Antibody side chains at the surface of a Leptospira UPF0175 protein

Our target is a UPF0175 family protein from Leptospira, with this sequence: MSLLQIEIPDHLLLAINETEDSLKNDLKFEFAKHLFTKGKFTLTQAAEFSSLDLKTFMQKISRDGIPVIDYDSDDLDSELSLLK

The binder is an antibody Fv, a pair of heavy-chain and light-chain variable domains, and it starts as: VH: QVQLVESGGGVVRPGRSLRLSCAASGFTFSSYNMNWVRQAPGKGLEWVAYISSGSDDIYYRDSVKGRFTISRDDSKNTLYLQMNSLRTEDTAVYYCARDHEIWVPSFGVTATNSVWGLGTTVTVSS VL: DIVMTQSPLSLSVTPGEPASISCRSSQSVIPPNVIMLIDWYLQKPGHSPQLLIYLISRRASGVPDRFSGSGSGTEYTLKISRVEAEDVGVYYCMQDLHFPFTFGQGTKLEIK

Folding the sequences together gives this model.
């Protein structure tokens, strides 16, 4: 497990107006979504990074207009099997 | 031991209000996304409303938007549905349902099952 | 809204024989090769619904392996390899990817 630290100017943090935990979750989700669309994360890697269950992650990226394309049930089952 | 129990149903005239409650036990209620699903007499299942863990995301079917309000009180392990301006077409058994989950940590796949209550009956009649 | 259409709406099966229920999603909402969140539920007479299959093909805990799910794109199928008396009830498919979540109309399974 690696820890990354990110500096945010105080006036920008105030404009965001979120709790620290909420901001961390939003950052992880948006970056996971980005890396998924770039092909750097698989669907399951993106869900893991965002700290969301797979179903919730799929729902959230679908609401943002990013389809879960080019997966079928067999491809997803193969990916889930590799986690074992 | 995992259990959901709905209450607050009844017989009311159109235009009136009811508040449904769903008491959860045997699991960490605050960690789960929750739904209300209804079933009119002799009819199929119909999704009504959703609330996420932490109440960040709330969605309704179009026919109840502006009339129904889903909410949760995690300190009381209770899900609510406030139903205002009731119509005869709202007549149904109302179920609360704990959403199922699929977790994919690096150590493997873990799934949690969905859980449904027994339902509470709402009858709206003129 | 994504419309889920089940076929058949009623099914009468001899015990020990296979059964198959199809569920089609509206094409105007779901492009090809998109993975849907498709669940299958059984509502036994006088009971609340219970989850059988989630994520198109994965069995919920405690569901016998005679139940299987498959599909892609707009076409999804629930199969029961050998129907038993306890399988009587109404089967619903559901998509829970896009709000509003939507169920099929239900398929009533009876024993001959």
């Amino acid at each position: 497990m690696s820890l990354l630290q990110i500096e945010i100017p105080d006036h920008l943090l105030l404009a965001i107006n979120e709790t620290e935990d909420s901001l961390k979750n939003d950052l992880k989700f948006e970056f996971a979504k980005h890396l998924f669309t770039k092909g750097k994360f698989t669907l399951t890697q993106a869900a893991e990074f965002s700290s969301l269950d797979l179903k919730t992650f799929m729902q959230k990226i679908s609401r943002d207009g990013i389809p879960v394309i080019d997966y079928d049930s067999d491809d997803l089952d193969s990916e889930l099997s590799l986690l074992k | 031991q995992v259990q959901l129990v709905e209450s607050g149903g009844g017989v009311v005239r159109p235009g009136r209000s009811l508040r449904l409650s769903c008491a959860a036990s045997g699991f960490t209620f605050s960690s789960y996304n929750m739904n209300w699903v209804r079933q009119a007499p002799g009819k199929g299942l119909e999704w009504v409303a959703y609330i996420s863990s932490g109440s960040d995301d709330i969605y309704y079917r179009d026919s109840v938007k502006g009339r129904f309000t889903i909410s949760r009180d995690d300190s009381k392990n209770t899900l609510y549905l406030q139903m205002n301006s009731l119509r005869t077409e709202d007549t149904a058994v109302y179920y609360c349902a704990r959403d199922h989950e699929i977790w994919v940590p690096s150590f493997g796949v873990t799934a949690t099952n969905s859980v449904w209550g027994l339902g509470t009956t709402v009858t709206v009649s003129s | 809204d994504i419309v889920m259409t089940q076929s058949p709406l009623s099914l009468s099966v001899t015990p020990g024989e296979p059964a198959s229920i199809s569920c089609r999603s509206s094409q105007s909402v779901i492009p090809p090769n998109v993975i849907m969140l498709i669940d299958w539920y059984l509502q036994k007479p006088g009971h609340s619904p219970q989850l059988l299959i989630y994520l198109i093909s994965r069995r919920a805990s405690g569901v016998p392996d005679r139940f299987s799910g498959s599909g892609s794109g707009t076409e999804y199928t629930l199969k029961i390899s050998r129907v038993e008396a306890e399988d009587v009830g109404v089967y619903y498919c559901m998509q829970d990817l896009h709000f509003p979540f939507t169920f099929g109309q239900g398929t009533k399974l009876e024993i001959k």

The site takes in the target's helical residues from Thr44 to Arg63, a loop around Pro67 and Val68, and a further helical stretch carrying Leu76, Leu80 and Leu83. Numbering runs sequentially along each chain and follows no antibody scheme. Every structure and outcome here comes from computational prediction of the interface, with nothing measured. We compare each candidate with the parent sequence, meaning the best design up to that point.

We begin with heavy-chain S106Y/light-chain D96S, and the modelled interaction gets far weaker. In the parent sequence, heavy-chain Ser106 has a backbone hydrogen bond with target Glu48, while light-chain Asp96 forms a salt bridge with target Lys55 and a backbone hydrogen bond with Gln59. The candidate cannot be placed reliably on the target. Lost charge pairing or added bulk could be responsible.

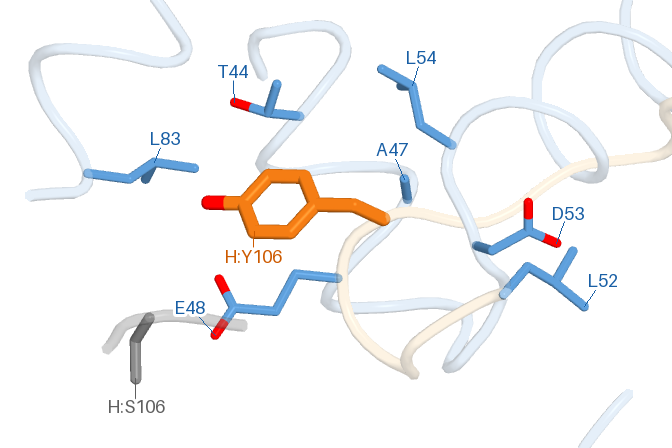
Heavy-chain S106Y is overlaid on the parent pose, with the old side chain gray, the new one orange, and target residues including Thr44, Glu48 and Leu54 blue. Here and below, any dashes link polar atoms that lie close in one sampled model; some don't hold up in repeat predictions, and the text doesn't count them.

With heavy-chain N33W/Y50H, the modelled interaction becomes much weaker. Before the edits, Asn33 hydrogen-bonds to target Thr56 and Tyr50 only grazes target Gln59. Afterwards there is no trustworthy pose to inspect. Tryptophan may be too large for a small polar contact, though we cannot separate the two edits.

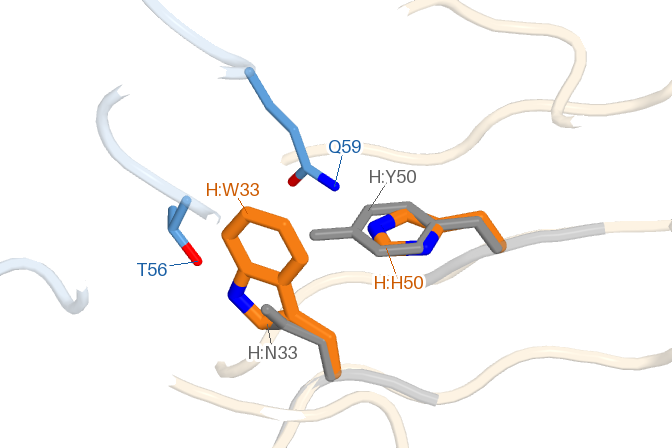
Heavy-chain N33W/Y50H is overlaid on the parent pose beside target Thr56 and Gln59.

Light-chain V34T makes the modelled interaction stronger. In CDR-L1, valine only brushes target Pro67 and Tyr71, whereas threonine rests against Val68. Nearby, light-chain Pro31 gains contact with target Pro67, and light-chain Ile35 with target Leu76. Threonine keeps valine's branched shape but swaps a methyl for a hydroxyl, which may help the whole loop settle. We carry this edit forward.

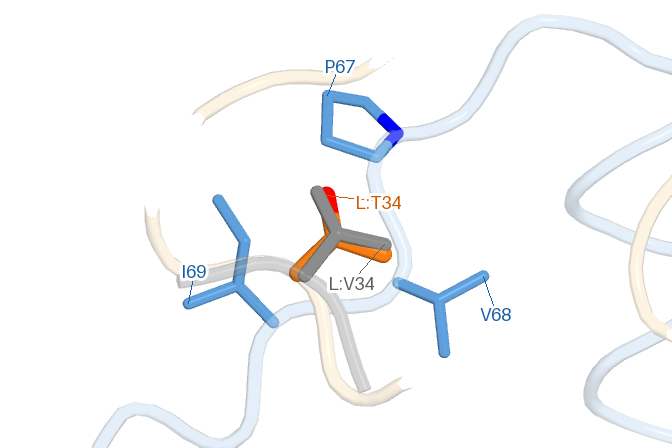
Light-chain V34T is shown with target Pro67, Val68 and Ile69.

Next comes heavy-chain P105T/light-chain H98F, which strengthens the modelled interaction. In CDR-H3, Pro105 lies against target Leu83, and its replacement meets Glu48 instead. In CDR-L3, phenylalanine trades histidine's hydrogen bond to target Ser62 for packing against the same residue. Light-chain Thr34 meanwhile loses its contact with target Val68. A freer backbone or better aromatic packing could explain the gain, and both edits join the parent sequence.

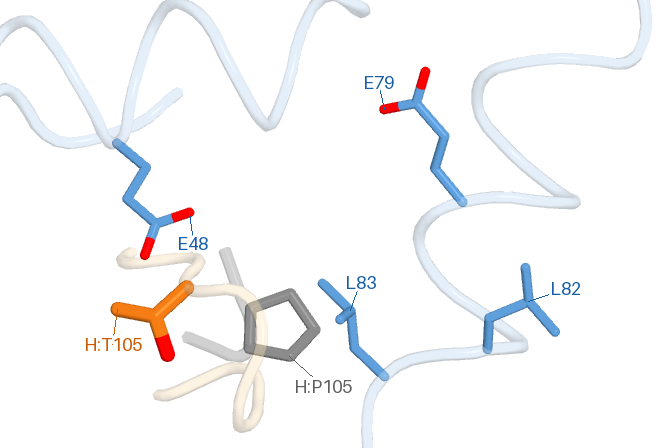
Heavy-chain P105T appears among target Glu48, Glu79, Leu82 and Leu83.

For heavy-chain W103E/light-chain R58L, the modelled interaction gets stronger. Heavy-chain Trp103 covers target Ser51, Leu52 and Asp53, while glutamate hardly reaches Asp53. In CDR-L2, Arg58 leans on target Leu80, and leucine meets Leu83 and Lys84 instead. Heavy-chain Ala111 also gains contact with target Leu83 as heavy-chain Val104 loses it. Perhaps a better nonpolar fit around that leucine outweighs the lost tryptophan contacts, but neither edit is tested alone. Both are kept.

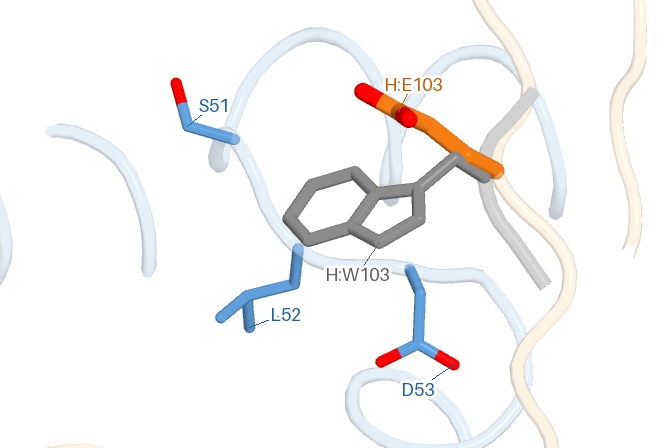
Heavy-chain W103E is shown beside target Ser51, Leu52 and Asp53.

Heavy-chain I102V/S106K gives a weaker modelled interaction. Valine keeps isoleucine's packing and backbone-to-backbone hydrogen bond with target Leu54, and lysine keeps the backbone hydrogen bond with target Glu48. The contacts therefore do not explain the loss.

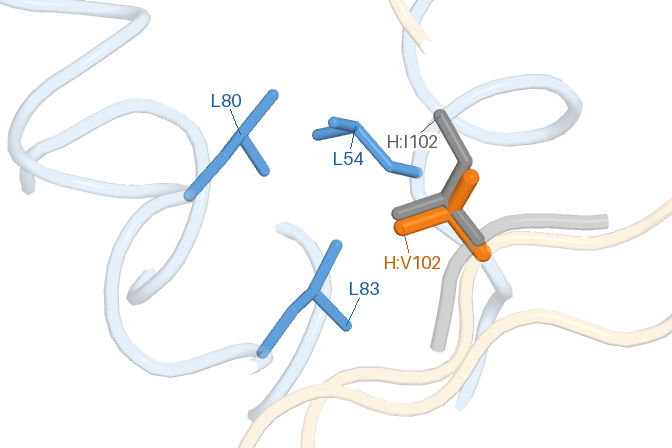
Heavy-chain I102V is shown with target Leu54, Leu80 and Leu83.

Now take light-chain P31I, where the modelled interaction weakens sharply. Proline sits against target Pro67, but isoleucine only skims Ile69. Although the loop picks up other contacts, light-chain Ile35 loses its packing against target Met58 and its backbone-to-backbone hydrogen bond with Val68. Proline's ring restricts the backbone, so a reasonable inference is that it holds CDR-L1 in a shape that serves its neighbours.

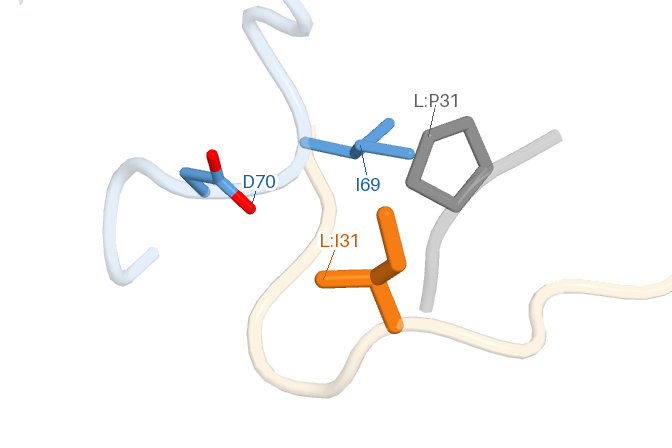
Light-chain P31I is shown near target Ile69 and Asp70, with the parent overlaid on the new pose.

Heavy-chain E101D leaves the modelled interaction weaker. Glutamate touches target Asp53 and brings two negative charges close together. The shorter aspartate keeps the contact without that close approach, and light-chain Asn33 gains a backbone hydrogen bond with target Asp70. These changes look helpful, so the contacts offer no clear reason for the result.

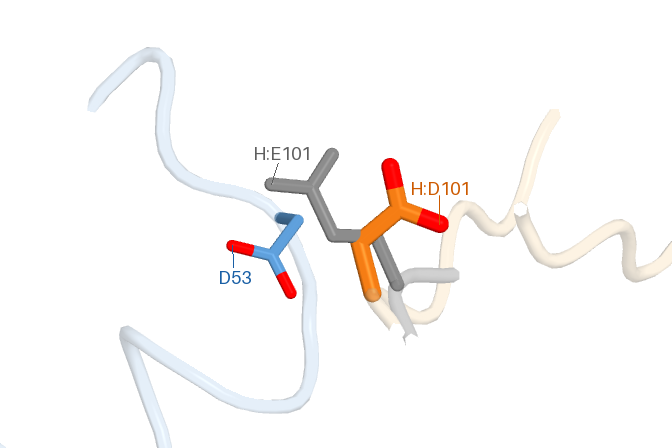
Heavy-chain E101D appears next to target Asp53.

With heavy-chain Y50R/I102E, we get a far weaker modelled interaction. In the parent sequence, Tyr50 is marginal at target Gln59, while Ile102 both packs against target Leu54 and pairs with its backbone. No dependable pose emerges for the candidate. Putting a charge against leucine is plausibly costly, although the arginine may contribute too.

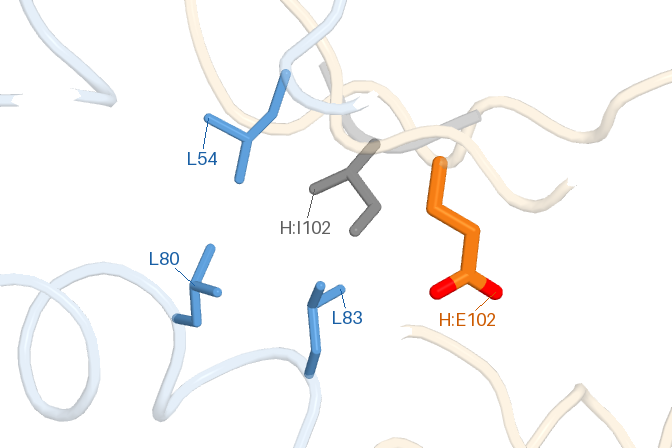
Heavy-chain I102E is overlaid on the parent pose near target Leu54, Leu80 and Leu83.

Heavy-chain Y50F/S106D weakens the modelled interaction. Neither new residue keeps a consistent contact, so the faint touch on target Gln59 and the backbone hydrogen bond with Glu48 both go. Aspartate may be repelled by that glutamate. Yet the candidates with lysine or tyrosine here also lose ground, so serine's small size may matter as well as its neutrality.

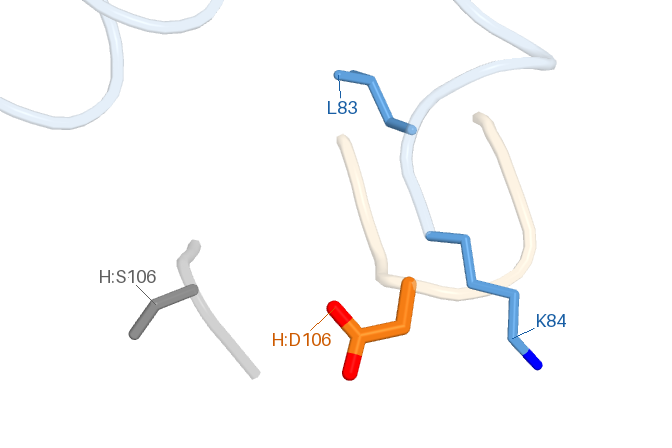
Heavy-chain S106D is shown with target Leu83 and Lys84, with the parent overlaid on the new pose.

In the candidate heavy-chain H100Y/light-chain L58N, the modelled interaction is weaker. Tyrosine retains the packing and backbone hydrogen bond with target Lys55 but loses histidine's additional hydrogen bond. Asparagine scarcely reaches target Lys84, where leucine lies against both Leu83 and Lys84. Heavy-chain hydrogen bonds to target Glu48 and Arg63 also disappear. Either edit could account for the decline.

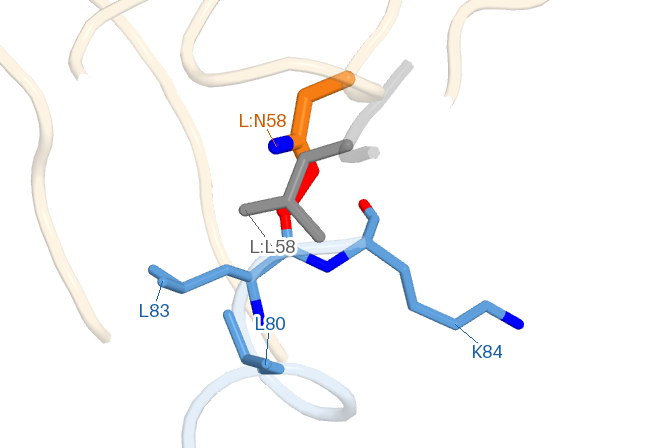
Light-chain L58N is shown beside target Leu80, Leu83 and Lys84.

Heavy-chain N33T/I102W makes the modelled interaction much weaker. Threonine gives up the hydrogen bond to target Thr56. Tryptophan spreads across target Leu54, Lys55 and Met58, but the backbone pairing with Leu54 is lost. The pose shifts, and heavy-chain Asp57 and Tyr59 lose their hold on target Arg63. The larger ring may gain local contact by pushing the rest of the antibody out of register.

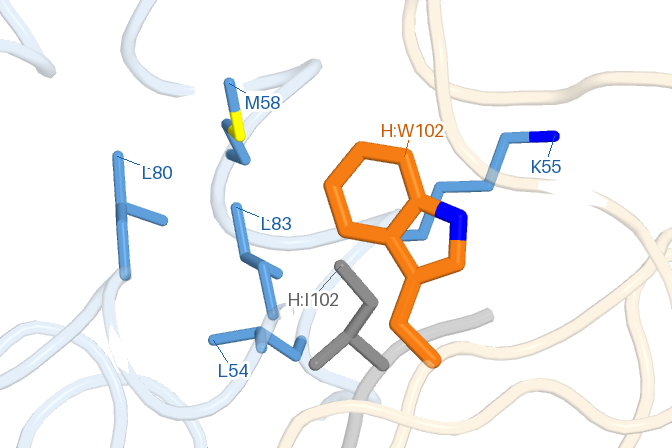
Heavy-chain I102W appears among target residues including Leu54, Lys55 and Met58.

With heavy-chain H100Y alone, the modelled interaction gets weaker. Again the extra hydrogen bond to target Lys55 goes, as do the contacts of heavy-chain Ser106 with target Glu48 and heavy-chain Ala111 with target Leu83. So this edit is unfavorable even with light-chain Leu58 in place. Histidine's compact ring probably offers a bonding geometry that tyrosine cannot match.

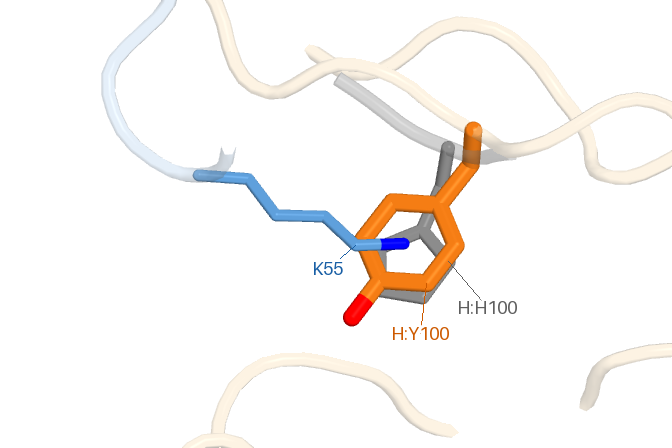
Heavy-chain H100Y is shown against target Lys55.

Heavy-chain V109L produces a far weaker modelled interaction. Valine contacts target Leu83, whereas leucine meets Leu80 and the pose moves. Heavy-chain Ala111 leaves target Leu83, heavy-chain Ser106 loses target Glu48, and light-chain Ile35 loses target Met58. Both side chains are hydrophobic, which suggests that length and branching decide the fit here.

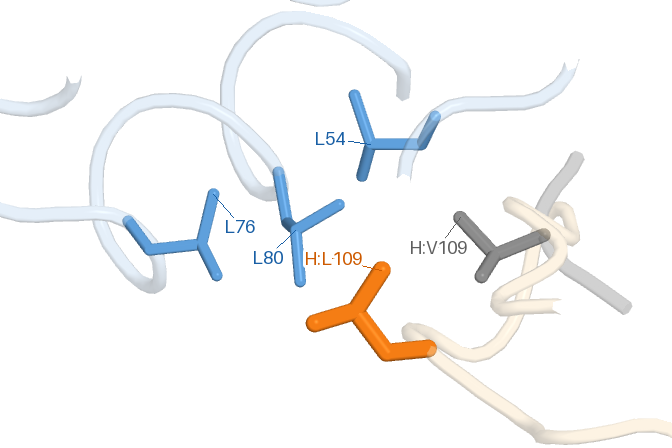
Heavy-chain V109L is shown with target Leu54, Leu76 and Leu80, with the parent overlaid on the new pose.

For heavy-chain Y59R/I102V, the modelled interaction weakens greatly. In CDR-H2, Tyr59 packs against and hydrogen-bonds to target Arg63, and arginine instead puts a like charge beside it. Valine preserves the contacts with target Leu54, but heavy-chain Asp57 loses its salt bridge to target Lys60, and heavy-chain His100 a hydrogen bond to target Lys55. Repulsion is a likely contributor, though I102V occurs in another weaker candidate and may share the cost.

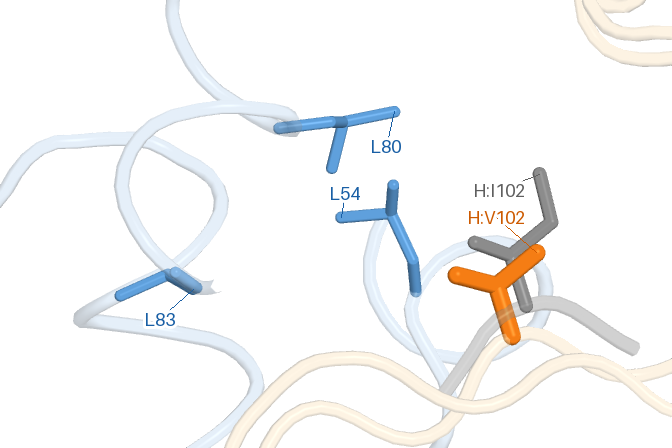
Heavy-chain I102V appears beside target Leu54, Leu80 and Leu83.

The best design in the series combines heavy-chain W103E/P105T with light-chain V34T/R58L/H98F. Its modelled interaction is far stronger than the starting design's, and its interface is predicted with moderate confidence. Its sequence is: VH: QVQLVESGGGVVRPGRSLRLSCAASGFTFSSYNMNWVRQAPGKGLEWVAYISSGSDDIYYRDSVKGRFTISRDDSKNTLYLQMNSLRTEDTAVYYCARDHEIEVTSFGVTATNSVWGLGTTVTVSS VL: DIVMTQSPLSLSVTPGEPASISCRSSQSVIPPNTIMLIDWYLQKPGHSPQLLIYLISLRASGVPDRFSGSGSGTEYTLKISRVEAEDVGVYYCMQDLFFPFTFGQGTKLEIK

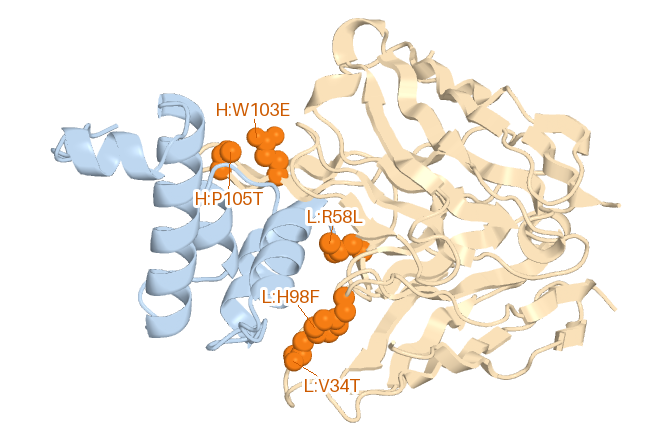
The whole final complex has the target in pale blue and the binder in pale orange, with side chains that differ from the start as orange spheres.

So what does this target want from a binder? The predictions favor acidic and hydrogen-bonding partners for its basic residues. Target Lys55 is met by heavy-chain Asp99 and His100 and light-chain Asp96. Heavy-chain Asp57 pairs with target Lys60 and Arg63, with heavy-chain Tyr59 supporting the latter. Small polar residues, heavy-chain Asn33 and Ser106, serve target Thr56 and Glu48.

On the nonpolar surfaces, the predictions favor closely sized side chains: heavy-chain Ile102 at target Leu54, and heavy-chain Val109 and Ala111 with light-chain Leu58 around target Leu83. Along the target's Pro67 and Val68, they favor a rigid Pro31 and a small polar Thr34 in the light chain, with Ile35 pairing backbone to backbone. Heavy-chain Glu103 and Thr105 and light-chain Leu58 and Phe98 are supported only through paired edits.

The single edits argue against removing light-chain Pro31, enlarging heavy-chain Val109, shortening heavy-chain Glu101 or turning heavy-chain His100 into tyrosine. More tentatively, the paired edits argue against positive charge beside target Arg63, and against charge or extra bulk at Leu54. Even a conservative swap needs checking across the whole predicted interface, because contacts can be lost far from the edit.